A phenylalanine, the only aromatic residue of the site, sits in a loop just past the end of a helix, among small alanines, polar side chains and many acidic groups. It belongs to our target, the archaeal phosphocarrier protein HPr. The binder is a nanobody, numbered sequentially along its chain.

Target sequence: MERTVTVVPEDGLHARPAATFVDAASNFDAEITVEAVDGSRPPVAADSMLGVTGLGVHGGDEVTLTAEGPDAETALDALENVLSTPAGESDAA

Starting nanobody: QVQLVESGGGLVQAGGSLRLSCVVSGSISGNHIDGWYRQAPGKQRELVAAITKDGRLNYVDSVKGRFTISKDNAKKTVYLQMNSLKPEDTADYFCNLIILGYPPIFVWGQGTQVTVSS

The predicted pose of the binder on its target:
Amino acid sequence: MERTVTVVPEDGLHARPAATFVDAASNFDAEITVEAVDGSRPPVAADSMLGVTGLGVHGGDEVTLTAEGPDAETALDALENVLSTPAGESDAA
Amino acid sequence: QVQLVESGGGLVQAGGSLRLSCVVSGSISGNHIDGWYRQAPGKQRELVAAITKDGRLNYVDSVKGRFTISKDNAKKTVYLQMNSLKPEDTADYFCNLIILGYPPIFVWGQGTQVTVSS
Repeated sequence: MERTVTVVPEDGLHARPAATFVDAASNFDAEITVEAVDGSRPPVAADSMLGVTGLGVHGGDEVTLTAEGPDAETALDALENVLSTPAGESDAA
Repeated sequence: QVQLVESGGGLVQAGGSLRLSCVVSGSISGNHIDGWYRQAPGKQRELVAAITKDGRLNYVDSVKGRFTISKDNAKKTVYLQMNSLKPEDTADYFCNLIILGYPPIFVWGQGTQVTVSS
């Protein structure tokens, strides 16, 4: 199961937005990967802080989330919401 | 703050029915997902059913047509109607709430046991 989501936090998947995304992903049993839609980078585990930040995704970029497992749809709903919610960008470096 | 209390579990014969209830205490603001999970001995916890705030439903294939998730917002209660129960439905059933946001908040109940005898 997959969804394409526009990353709304201006810092993208770095620092606090990445930590929030990774922590949320770790709560699900599904195996979840994230990939930048531009396609130059391989998919990474959604619960890997190093992988997620290594994608180089910024606010306004699109990512594809892929989940397999019993709670895959619920996981995608929650993670899509994290990516689509303006983060506390005042804390962004 | 938010707590979930399940009830309605028990022993039932195969082919029988049970209705599980999950009472939500505390205040929920914003978008959320209510769900039921189950865990059989020696197995991983699996999703059984989920319902979004706007009423979208999801079921694991093995329970489709037999189980129905519903909610009563006035009573702050989430239900799982389980019909045509089978021995393989035997598990500890957990109510779950995901409060969507940044960060999301995950809440679990303590569980209620369902045992289906043949």

All structures and outcomes here are computed, with each effect inferred by comparing predicted interfaces, and none is measured. Each design is compared with the template, meaning the best design so far. Mutations are always in the binder.

## Design 1: positions 33 and 106

The Ile33Asn, Phe106Met variant is predicted to bind about as well as the template. In CDR1, Asn33 keeps isoleucine's contacts with target Thr74 and Asp77 and adds a hydrogen bond to the latter. In CDR3, Met106 still meets target Asn27 but gives up Phe28. Gains and losses may cancel, and the template stays.

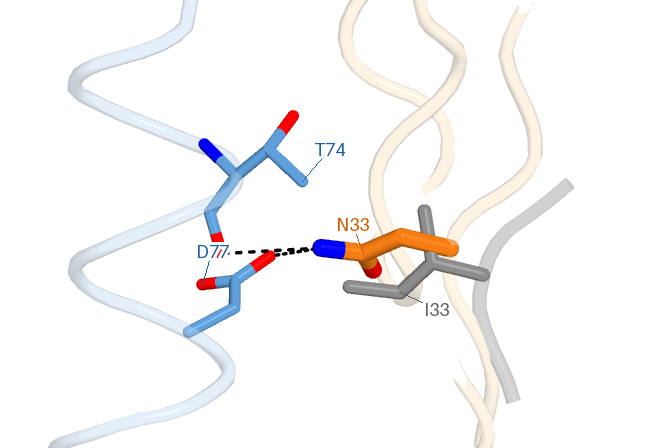
Ile33Asn beside target Thr74 and Asp77, with the old side chain gray, the new one orange and target residues blue. These views use one predicted model apiece and draw its polar contacts as dashes; some don't hold up in repeat predictions, and the text doesn't count them.

## Design 2: positions 102 and 104

Once Tyr102His and Pro104Leu are made, the binder is predicted to grip more loosely. In the template's CDR3, Tyr102 lies across target Pro17, Thr20, Val82, Thr85 and Ala87, while Pro104 rests on Ala24 and Val82. The variant cannot be placed reliably. A smaller, more polar ring may cover this patch poorly, though removing proline could also loosen the loop.

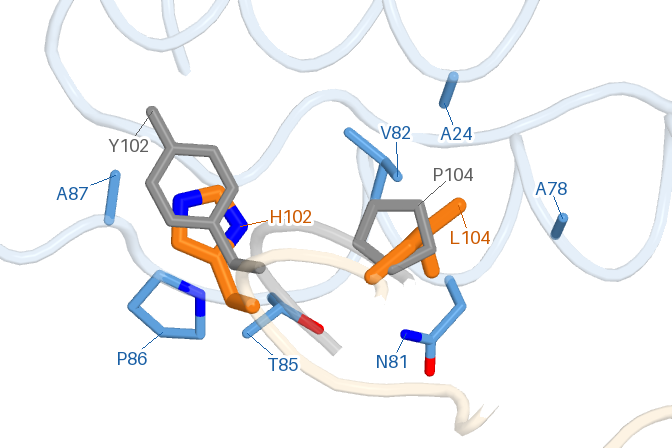
Tyr102His and Pro104Leu near target Ala24, Val82, Thr85 and Ala87.

## Design 3: positions 102 and 106

Introducing Tyr102Gly and Phe106Val lowers the predicted affinity. No dependable pose emerges. Both aromatic rings are gone, one from the patch around target Val82 and one from Asn27 and Phe28, so lost surface coverage is a plausible cause.

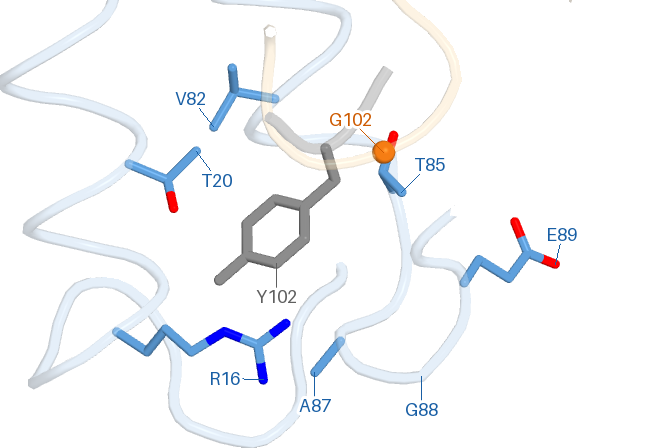
Tyr102Gly near target Thr20, Val82, Thr85 and Ala87.

## Design 4: positions 104 and 106

Pro104Val with Phe106Asn greatly improves predicted binding. Valine has the backbone NH that proline lacks, and Val104 forms a backbone hydrogen bond to target Asp23 while contacting Asp23 and Ala24. Asn106 leaves target Phe28 and hydrogen-bonds to Asn27, pairing amide with amide.

The pose also shifts. Binder Asn31 now reaches target Asn81 and Thr85, while binder Arg56 loses its salt bridge to Glu73 and Gly101 its bond to Asn81. The new polar pairings probably help, but we cannot divide the credit. This becomes the template.

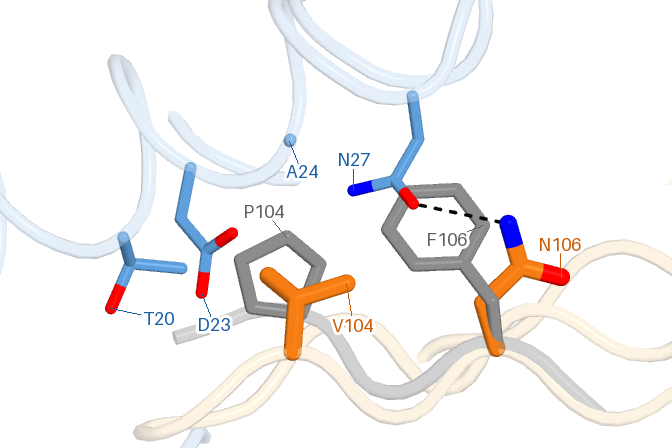
Pro104Val and Phe106Asn beside target Asp23, Ala24 and Asn27, with the old binder laid onto the new pose.

## Design 5: positions 29 and 101

Following Ser29Asp and Gly101Asn, the binder is expected to bind about as strongly as before. CDR1 position 29 only grazes the target's tail, before and after. Asn101 contacts target Ser90, which glycine merely brushed, apparently to little benefit. We keep the template.

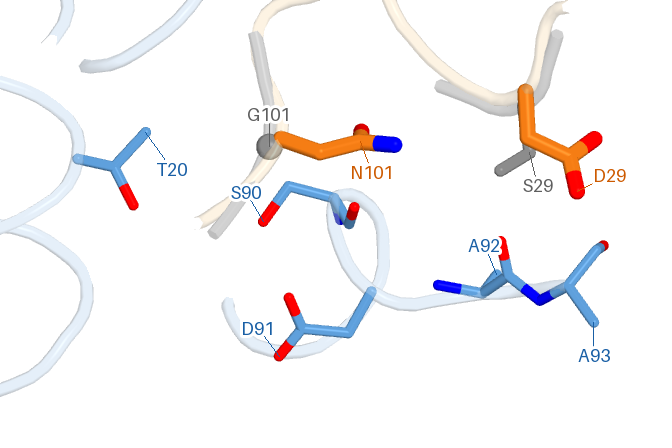
Ser29Asp and Gly101Asn near target Ser90, Asp91 and Ala92.

## Design 6: positions 31 and 54

The Asn31Gly, Asp54Ser mutant should, by prediction, bind far less avidly. Glycine cannot make the side-chain hydrogen bonds that Asn31 offers target Asn81 and Thr85. Asp54, in CDR2, hardly reaches Asn81 but might support its own loop. With the pose uncertain, either mutation could be responsible.

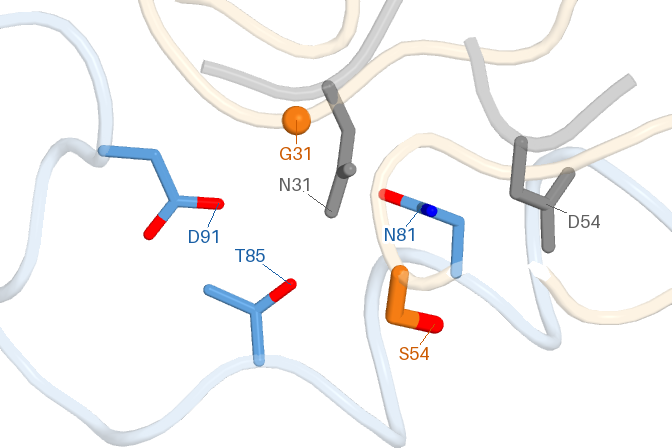
Asn31Gly and Asp54Ser near target Asn81 and Thr85.

## Design 7: positions 32 and 34

The His32Tyr, Asp34Leu variant is predicted to bind more avidly. Neither CDR1 position touches the target consistently, before or after, and binder Asn31 even loses its hydrogen bond to target Thr85. The contacts do not explain this gain. Both mutations enter the template.

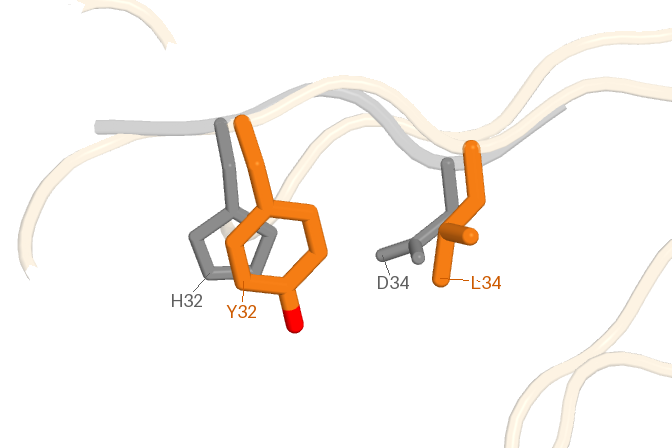
His32Tyr and Asp34Leu, with no target residue close enough to be drawn.

## Design 8: positions 58 and 100

With Asn58Val and Leu100Gln, the modelled grip is far looser. The variant has no trustworthy pose. Valine cannot reproduce the hydrogen bond from CDR2's Asn58 to target Asp77. Glutamine brings a polar amide to where CDR3's Leu100 nestles against target Ala78 and Val82. Either mismatch could be costly.

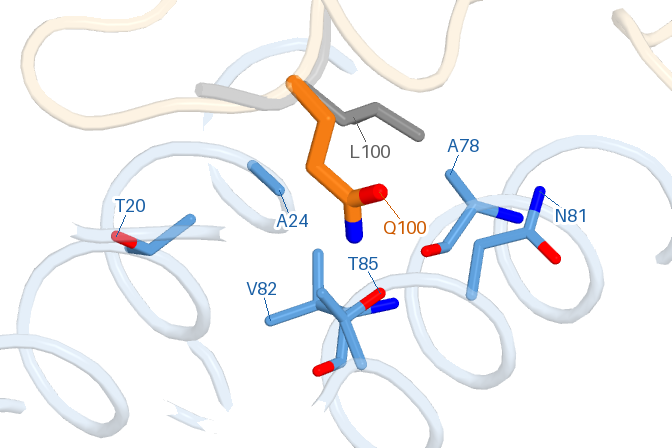
Leu100Gln near target Ala78, Asn81 and Val82, with the variant laid onto the earlier pose.

## Design 9: positions 56 and 100

Introducing Arg56Pro and Leu100Val sharply lowers the computed affinity. The binder's placement becomes uncertain. Proline removes Arg56's salt bridge to target Asp77 and constrains the CDR2 backbone. Valine remains hydrophobic but may be too short to reach target Ala78 and Val82 as leucine does.

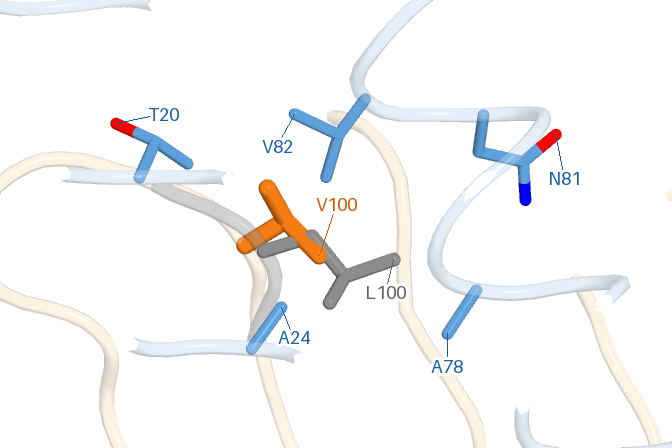
Leu100Val near target Ala78 and Val82, with the variant laid onto the earlier pose.

## Design 10: positions 56 and 106

Arg56Tyr with Asn106Arg greatly reduces predicted binding. Again no reliable pose is found. Tyrosine cannot form a salt bridge with target Asp77, and arginine may be too long to copy Asn106's hydrogen bond to target Asn27. An acidic target evidently need not reward a positive charge moved elsewhere.

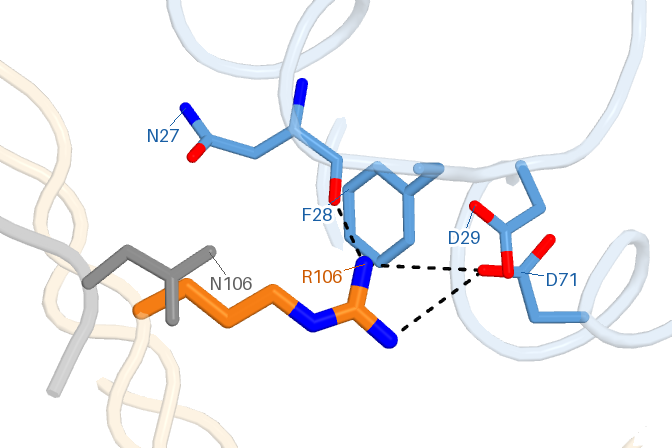
Asn106Arg near target Asn27, Phe28, Asp29 and Asp71.

## Design 11: positions 101 and 104

Following Gly101Ile and Val104Ile, the binder is predicted to bind more strongly. Gly101 only skims target Thr20, whereas Ile101 leans against Asp91 in the tail. Ile104 preserves the backbone bond to target Asp23 and the contacts with Asp23 and Ala24, and binder Tyr102 gains contact with Thr20. The extra carbon probably makes for a snugger fit. Both mutations are carried forward.

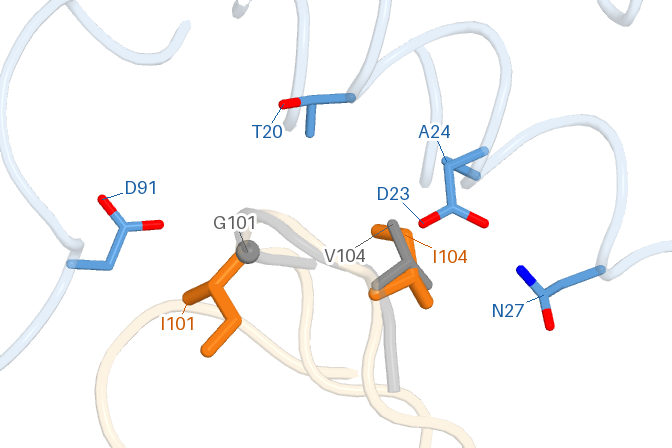
Gly101Ile and Val104Ile near target Thr20, Asp23, Ala24 and Asp91.

## Design 12: positions 30 and 102

The Gly30Ile, Tyr102Glu mutant is expected to bind far less avidly. Ile30, in CDR1, just brushes target Glu89, where glycine makes no lasting contact. In this template Tyr102 covers target Arg16, Ala19 and Thr20. Glu102 retains only Arg16 among these, and its new backbone bond to Ser90 seems poor compensation for the ring.

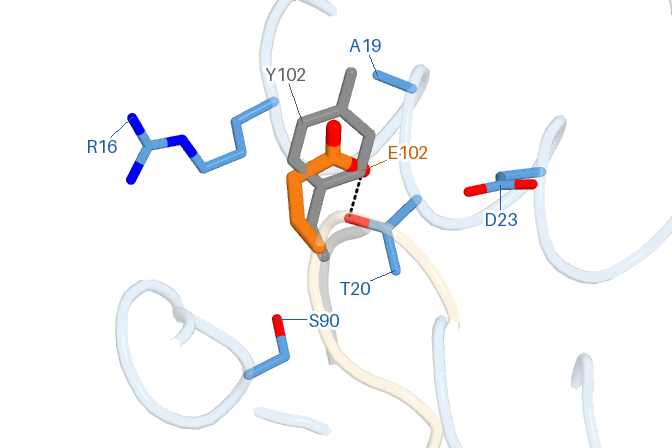
Tyr102Glu near target Arg16, Ala19, Thr20 and Ser90.

## Design 13: positions 30 and 31

The Gly30Val, Asn31Gly variant is predicted to bind more avidly than the template. Val30 has only a glancing contact with target Glu89, and Gly31 gives up the hydrogen bond to Asn81, so the contacts offer no explanation. Asn31Gly also appears in design 6, which suggests that the loss there comes from Asp54Ser or depends on the surrounding sequence. This design becomes the template.

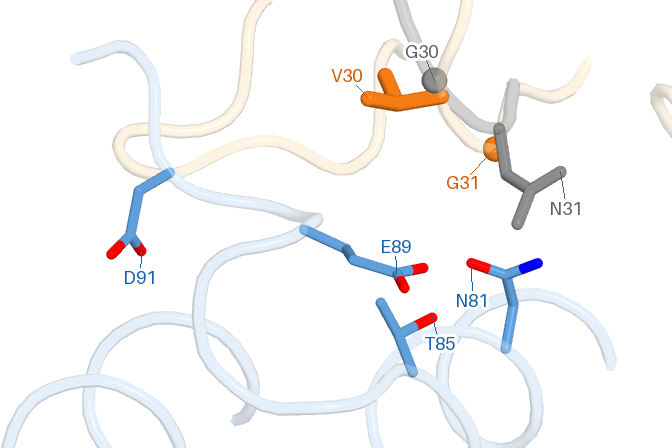
Gly30Val and Asn31Gly near target Asn81, Thr85 and Glu89.

## Design 14: positions 102 and 106

Once Tyr102Thr and Asn106Ile are made, the predicted grip loosens greatly. Thr102 hydrogen-bonds to target Thr20 and Ser90, but loses tyrosine's packing against Arg16, Ala19 and Thr20 and its backbone bond to Ala92. Ile106 touches target Asn27 without a hydrogen bond, and binder Ile101 loses Asp91 and Ala92. The new polar bonds apparently cannot offset these losses.

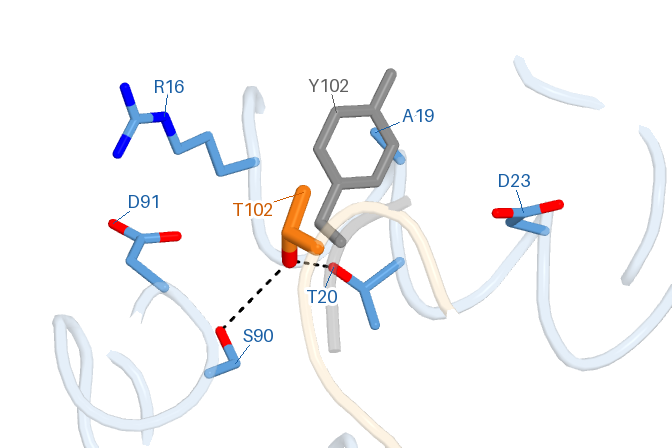
Tyr102Thr near target Arg16, Ala19, Thr20 and Ser90.

## Design 15: positions 100 and 104

Introducing Leu100His and Ile104Arg lowers the expected affinity steeply. The model cannot settle on a pose. Leu100 fits against target Ala78, Asn81 and Val82, and Ile104 against Asp23 and Ala24. Polar, bulkier replacements probably suit these close contacts badly, even with Asp23 available to arginine.

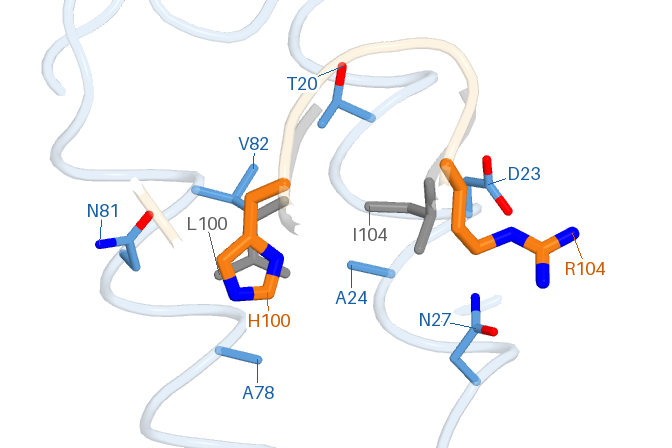
Leu100His and Ile104Arg near target Asp23, Ala24, Ala78 and Val82, with the variant laid onto the earlier pose.

## Design 16: positions 31 and 106

Gly31Asp with Asn106Phe greatly reduces modelled binding. No convincing pose remains. Aspartate adds negative charge near target Asn81 on an already acidic face. Phenylalanine restores the starting residue but forfeits the hydrogen bond to target Asn27, which may matter in the shifted pose.

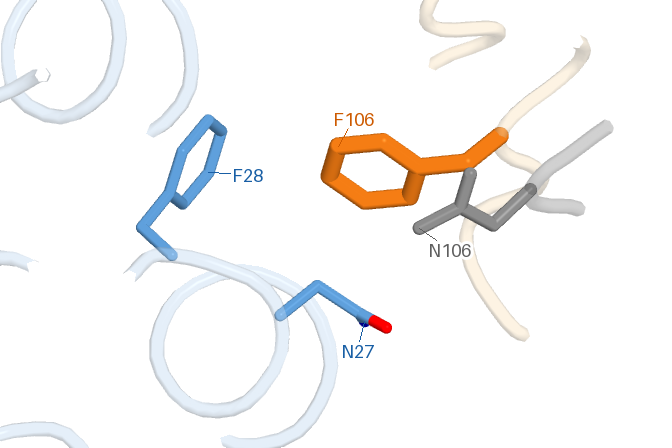
Asn106Phe beside target Asn27 and Phe28.

## What the target wants

The best overall is design 13, predicted to bind far better than the start, with a confidently modelled interface. It carries Gly30Val, Asn31Gly, His32Tyr, Asp34Leu, Gly101Ile, Pro104Ile and Phe106Asn.

Final nanobody: QVQLVESGGGLVQAGGSLRLSCVVSGSISVGYILGWYRQAPGKQRELVAAITKDGRLNYVDSVKGRFTISKDNAKKTVYLQMNSLKPEDTADYFCNLIILIYPIINVWGQGTQVTVSS

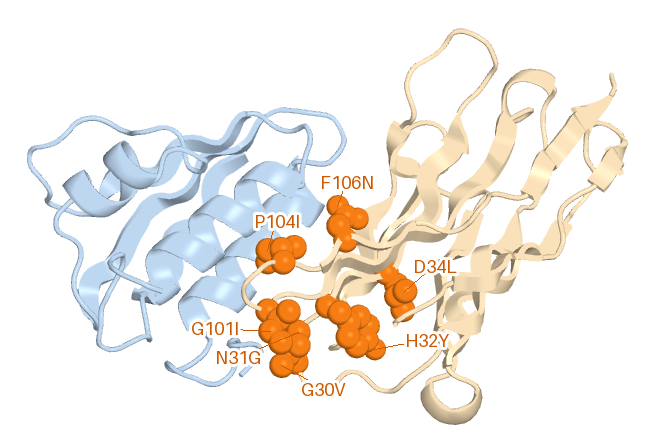
The final complex, with the target pale blue, the binder pale orange and side chains that differ from the start as orange spheres.

Since mutations come in pairs, preferences at single positions are inferences. The predictions favor a largely hydrophobic CDR3: Ile98 against target Phe28, Leu100 against Ala78 and Val82, Ile101 along the tail, and Tyr102 over Arg16, Ala19 and Thr20. Position 104 suits a branched aliphatic residue whose backbone can bond to target Asp23, and position 106 a small amide facing Asn27.

In CDR2, the predictions favor keeping Arg56 for salt bridges with target Asp77 and Glu80, and Asn58 for hydrogen bonds to Thr74 and Asp77. The CDR1 mutations are worth retaining, although direct contacts do not account for them.

The predictions argue against replacing Tyr102 with a smaller residue, shortening Leu100 or making it polar, putting a charge at 104, removing Arg56, or exchanging Asn106 for a bulky or hydrophobic side chain in the final pose.